# Editing a minibinder against a green algal superoxide dismutase

The target is superoxide dismutase from Chlorophyta.

Target sequence: MASTSFASKSAVFFRPNTAKTVRANKPVVARKALKVVSHCQVPCGIFDDSRQIAKLKEDVATIRKAQTEMGDIGDASTVDSQNTFARWVIYKEKHADDIINEIGYYFMCQRFPKFEFASTEDYNAALAAHHAVMVAAMKAKQGTATSTCDALDSAIDAVSALPMYNQ

Starting binder: NYPLEAIAYALIELYLDNGYSKEEIFEKLRFFFDTAEFLDEYERNLSDEELRELIDEFAEKYYNQ

In silico complex, binder last:
């Protein structure tokens, strides 16, 4: 009941500041910017877009594998099984974040300005399809059921089918 | 939040799927968070109160789905 002795004021005398100065040097990324070439129409089916969509599908496969491995562990009642499970959780969340970031940075920020579309309806449809990928990726990030990856895979397929990526 | 909470929620879901009681789940999580060395890089561990709060929160959502 009364464990107020836990309020002894022993402070931790030593706590290293974890603000590490990281010398960020990534580097080789020349800002040798690729040339963004002219668009042939909306959609502009550039081969690089297909590769980026394929990368999204690889990320989904990775998330699905993580969810499957988490389910296969079963009870997670030993140190090794708990640690393995936790590592798959981290991996699942990283790859879901990768999808969200790629949709935001490569696609939505760069690939479909509104005035390249034949109509506002087409623009809104493209916007909604890309947003649906981000929503489905968040659900796969937070969920453990592989059905979340089925929905995510379908959302990516809907993006891949957009006229803007199919000339 | 951060990986600690994500790991805790996923383990809680796993243990609820296996039919463990809240107290059994607390014991399993306390064991994990006391023994998992790959979590060293975090400034702090989850306290007993934090673990019980996470269990209560997730179980409510789990059974009210």

All structures and binding effects described here, however plausible, are computed predictions rather than measurements.

## Candidate 1: L11E

What happens when the binder's Leu11, in helix 1, becomes glutamate?

Prediction: L11E brings a large predicted loss. Leu11 rests against the target's Phe85, whereas the edited binder finds no reliable placement. An aromatic ring suits a nonpolar neighbor, and burying a charge beside it is probably costly. The starting design remains the template, the best so far and the base for the next edit.

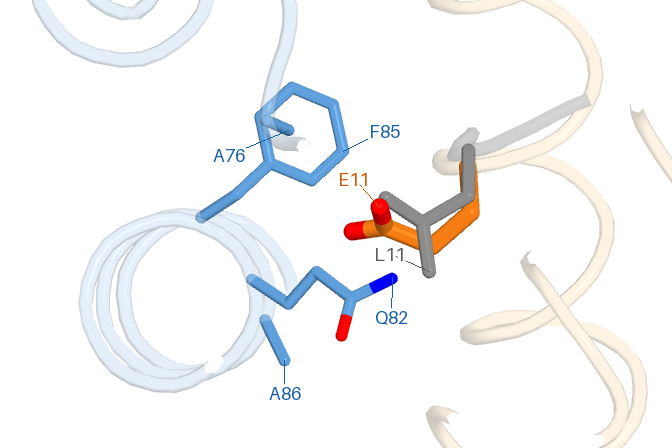
L11E near the target's Ala76, Gln82, Phe85 and Ala86, with the old side chain in gray, the new one in orange and target residues in blue. Only one of the repeated predictions is pictured each time, with dashes for its possible hydrogen bonds; the text follows the consensus of the predictions, so the two can differ.

## Candidate 2: F32Y

How does the binder fare with tyrosine replacing Phe32 in helix 2?

Prediction: F32Y is computed to be favorable. Phe32 lies against the target's Gln82, Asn83 and Ala86. Tyr32 trades Ala86 for Val79, keeps the other packing, and adds hydrogen bonds to Asn83 and the backbone of Gln82. The pose shifts, and the binder's Ile7 loses contact with the target's Val89.

Tyrosine seems to suit this partly polar patch because it keeps the ring while offering a hydroxyl. This candidate becomes the template.

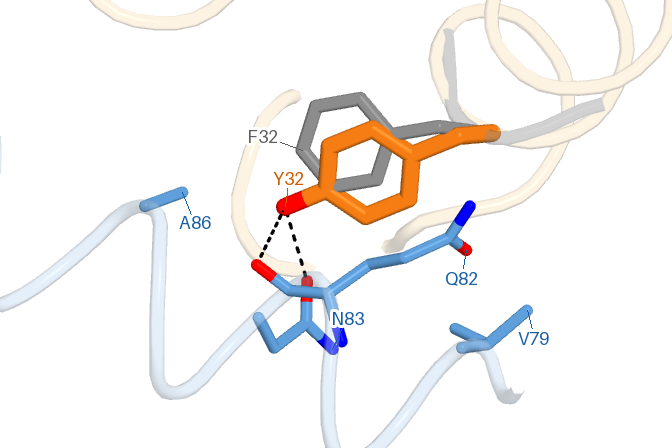
F32Y with the target's Val79, Gln82, Asn83 and Ala86.

## Candidate 3: N18T

Can threonine stand in for the binder's Asn18 in helix 1?

Prediction: The edit is computed to be strongly unfavorable. Asn18 only grazes Gly74 and Asp75 in a target loop, yet with threonine the binding mode becomes uncertain. Such light contact explains little. Threonine branches close to the backbone, which may disturb the helix or shorten its reach toward the loop. Asn18 stays.

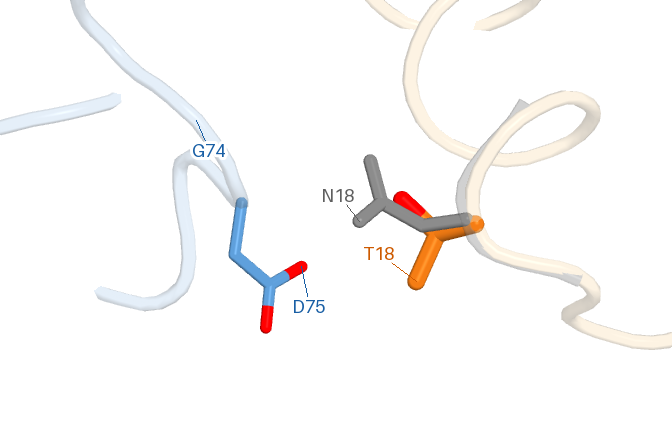
N18T beside the target's Gly74 and Asp75.

## Candidate 4: T35Y

What does tyrosine do in place of the binder's Thr35 in helix 2?

Prediction: A large predicted loss follows. Thr35 brushes the target's Val79, and the tyrosine version has no dependable docked arrangement. A bulky ring could in principle cover more of the valine, but there may be no room for it here. The template is unchanged.

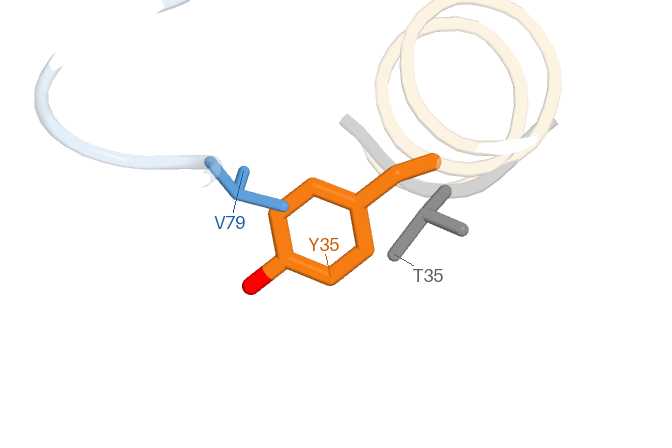
T35Y next to the target's Val79.

## Candidate 5: Y32M

How does methionine compare with the binder's Tyr32?

Prediction: Y32M is computed to be highly unfavorable. Tyr32 packs against the target's Val79, Gln82 and Asn83 and hydrogen-bonds to the latter pair. With Met32, no convincing complex emerges. Since phenylalanine also supports an interface here, the flat ring probably matters in itself, with the hydroxyl as a bonus. Flexible methionine offers neither, and Tyr32 is kept.

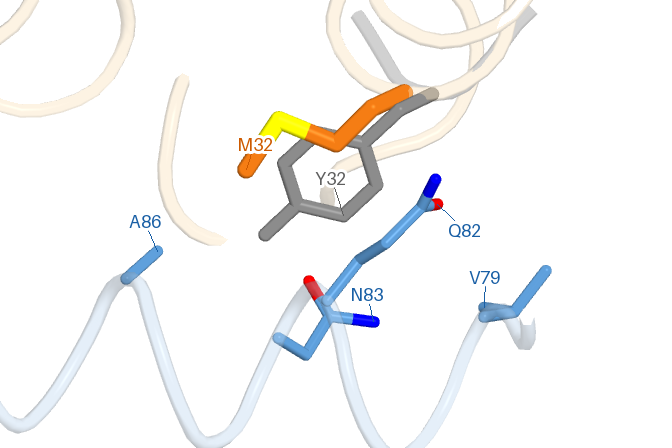
Y32M among the target's Val79, Gln82, Asn83 and Ala86.

## Candidate 6: I7K

What if the binder's Ile7, early in helix 1, becomes lysine?

Prediction: The result is a steep predicted loss. Ile7 sits on Ala86 and Ile90 of a target helix, and the lysine variant cannot be placed with confidence. Neither target side chain can compensate for a charge, so this spot likely needs a hydrophobic partner. The template keeps Ile7.

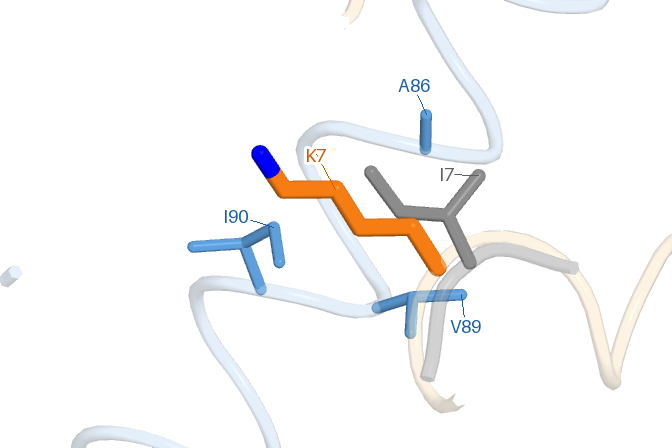
I7K facing the target's Ala86, Val89 and Ile90.

## Candidate 7: L54E

What comes of putting glutamate at the binder's Leu54 in helix 4?

Prediction: Computed binding is essentially unchanged. Neither leucine nor glutamate makes lasting contact with the target, although the pose moves. The same swap that is so costly at position 11 appears tolerable away from the interface. The edit is not carried forward.

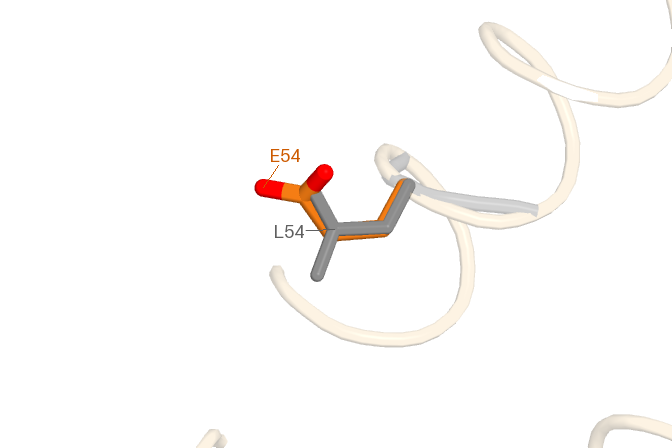
L54E, with no target residue close enough to draw.

## Candidate 8: Y63T

Does it matter if the binder's Tyr63, late in helix 4, becomes threonine?

Prediction: There is no appreciable predicted gain or loss. The pose shifts, but position 63 has no steady target partner with either side chain, which suggests that the ring contributes little to the interface. The template stays as it is.

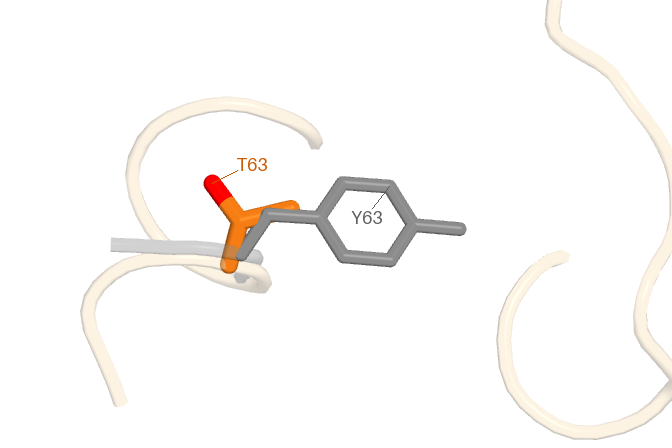
Y63T, with no target residue within drawing range.

## Candidate 9: K28I

What is the effect of isoleucine at the binder's Lys28 in helix 2?

Prediction: K28I gives a large predicted loss. In the starting design, Lys28 has a hydrogen bond involving backbone with the target's Gln82, but in the template it only skims that residue. With isoleucine, the binder's placement is unresolved. A branched, nonpolar group may fit poorly beside the glutamine, though the contacts leave the size of the loss unexplained. Lys28 is retained.

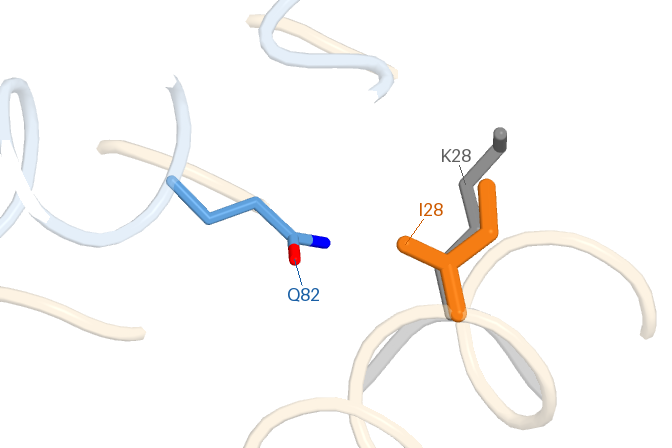
K28I near the target's Gln82.

## Candidate 10: Y15L

How does leucine perform in place of the binder's Tyr15 in helix 1?

Prediction: It is computed to be very unfavorable. Tyr15 packs against the target's Ala76 and hydrogen-bonds to both that residue's backbone and Gln82, linking a target loop and helix. The leucine candidate settles into no trustworthy pose. Leucine is shorter and its side chain cannot hydrogen-bond, so it probably cannot form that bridge. Tyr15 stays.

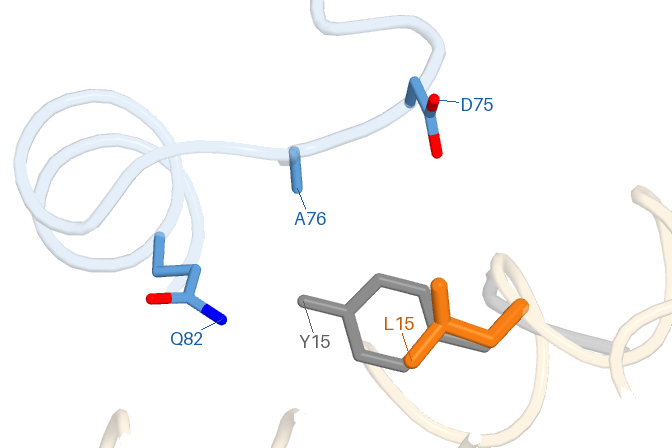
Y15L with the target's Asp75, Ala76 and Gln82.

## Candidate 11: K61W

What happens with tryptophan replacing the binder's Lys61 in helix 4?

Prediction: The predicted loss is large. Lys61 makes only glancing contact with Phe14, in a loop near the target's N-terminus. Tryptophan might pair with that ring, but no well-defined complex results. Added bulk or the lost charge could be responsible, and the contacts do not say which. The template is unchanged.

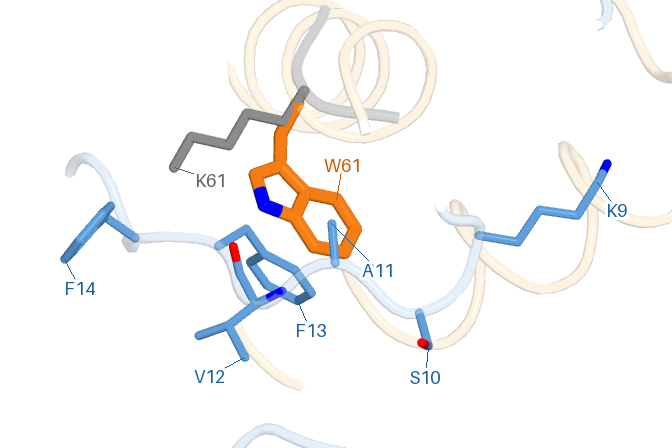
K61W alongside the target's stretch from Lys9 to Phe14.

## Candidate 12: N18H

How does histidine fare at the binder's Asn18?

Prediction: N18H yields a predicted gain. Where asparagine merely grazes the target's Gly74 and Asp75, His18 packs against Asp75. The pose adjusts, and the binder's Leu14 exchanges contact with the target's Ala76 for Ile73.

Like asparagine, and unlike threonine, histidine branches farther from the backbone, and its polar ring may give the loop a broader surface to rest on. The repositioning of Leu14 could also contribute. This candidate is the new template.

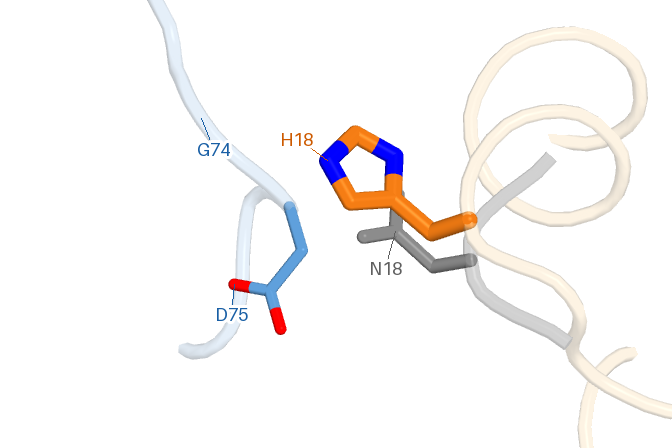
N18H beside the target's Gly74 and Asp75.

## Candidate 13: T35S

What if the binder's Thr35 becomes serine?

Prediction: The edit is computed to be unfavorable. Both side chains lightly touch the target's Val79, and the pose shifts, so the contacts offer no clear cause. Serine keeps the hydroxyl but lacks a methyl group. Taken with T35Y, this hints that threonine is about the size the space allows. Thr35 is kept.

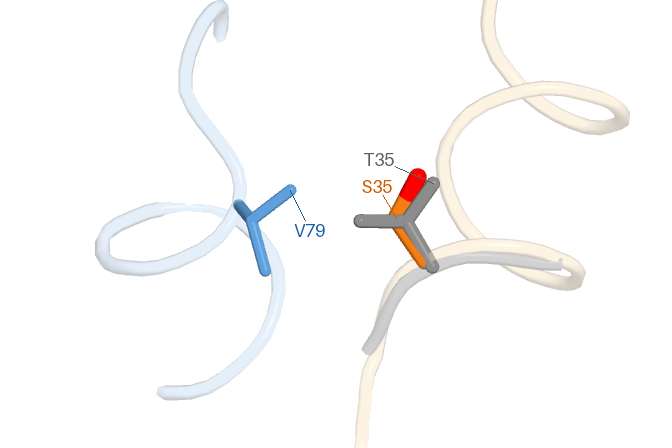
T35S next to the target's Val79.

## Candidate 14: F38N

Can asparagine take over from the binder's Phe38 in helix 3?

Prediction: F38N leads to a large predicted loss. Phe38 lies against the target's Asn83 and Arg87, while the asparagine variant has no credible docking geometry. Those partners are polar, but their flat amide and guanidinium groups can pack well against a ring. A small polar side chain probably cannot replace that surface. Phe38 remains.

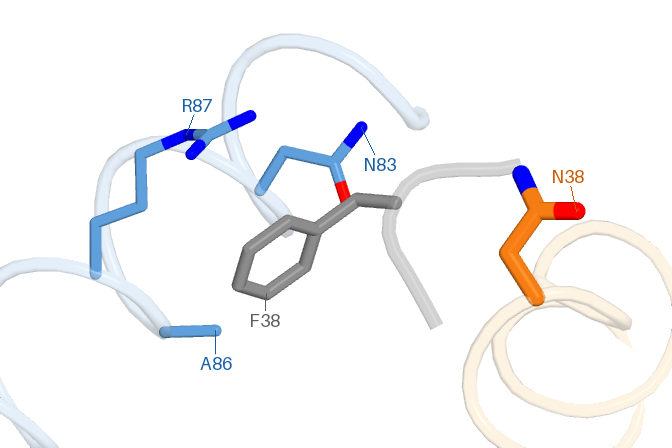
F38N with the target's Asn83, Ala86 and Arg87.

## Candidate 15: F31Y

What does tyrosine do at the binder's Phe31 in helix 2?

Prediction: The outcome is a predicted gain. Either ring packs on the target's Val79, and the pose shifts without position 31 acquiring a hydrogen bond to the target. The hydroxyl may be comfortable facing water or may alter how the ring sits, but the contacts do not reveal the reason. F31Y joins the template.

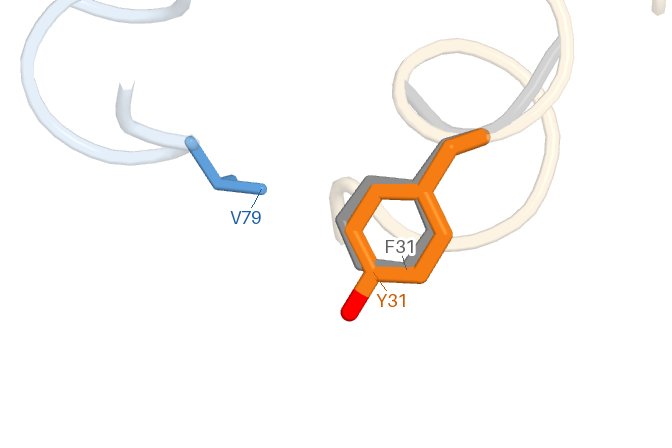
F31Y against the target's Val79.

## Candidate 16: T35S

How does serine at binder position 35 fare now that Tyr31 is present?

Prediction: T35S is again computed to be unfavorable. As before, threonine and serine each just brush the target's Val79, and the pose moves. The repeat suggests that the preference for threonine holds with either ring at position 31. The template keeps Thr35.

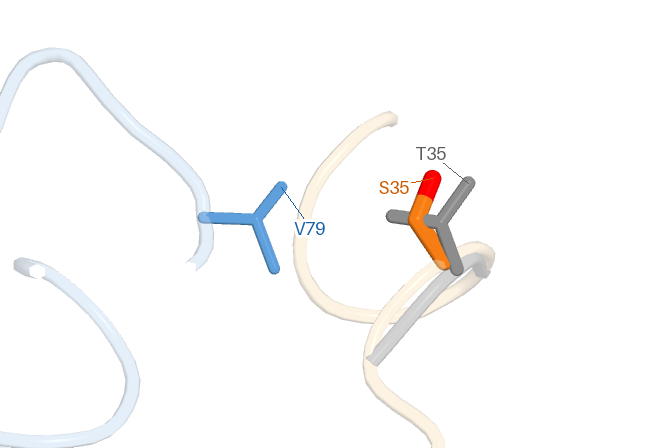
T35S near the target's Val79.

## The resulting design

The best design is candidate 15, carrying N18H/F31Y/F32Y. It shows a large predicted gain over the starting binder, and its interface is modelled with confidence.

Final binder: NYPLEAIAYALIELYLDHGYSKEEIFEKLRYYFDTAEFLDEYERNLSDEELRELIDEFAEKYYNQ

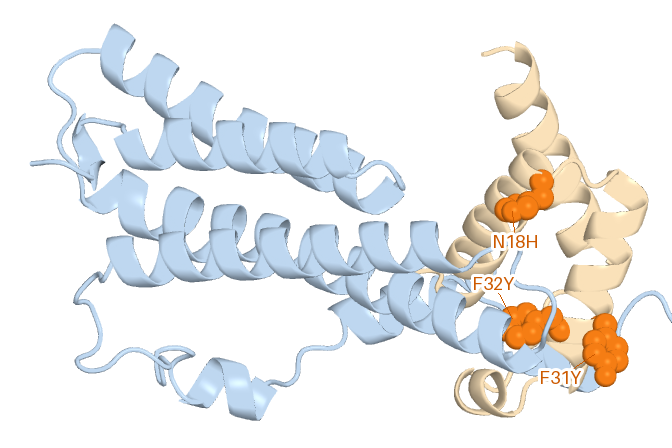
The whole final complex, with the target in pale blue, the binder in pale orange and the side chains that differ from the start as orange spheres.

## What this target wants from a binder

The predictions favor a hydrophobic face on binder helix 1. Ile7 covers the target's Ala86 and Ile90, and Leu11 covers Phe85. The binder's Ala10 and Leu14, though never edited, extend that face to the target's Val89 and Ile73.

Around the target's Asp75, Ala76, Gln82 and Asn83, they favor rings that also carry polar groups. The binder's Tyr15 and Tyr32 combine packing with hydrogen bonds, His18 rests on Asp75, and the untested Tyr20 hydrogen-bonds to it. Aromatic side chains are also preferred at binder position 31, where tyrosine meets the target's Val79, and at 38, where phenylalanine meets Asn83 and Arg87.

The computed losses argue against charges at binder positions 7 and 11, against removing the rings at 15, 32 and 38, and against threonine at 18. Light contact is no guarantee of freedom to edit: the binder's Lys28, Thr35 and Lys61 each outperform the replacements tried. Positions 54 and 63, away from the target, tolerate their edits without predicted benefit. Overall, the predictions favor keeping the hydrophobic contacts intact and placing polar rings along their edges.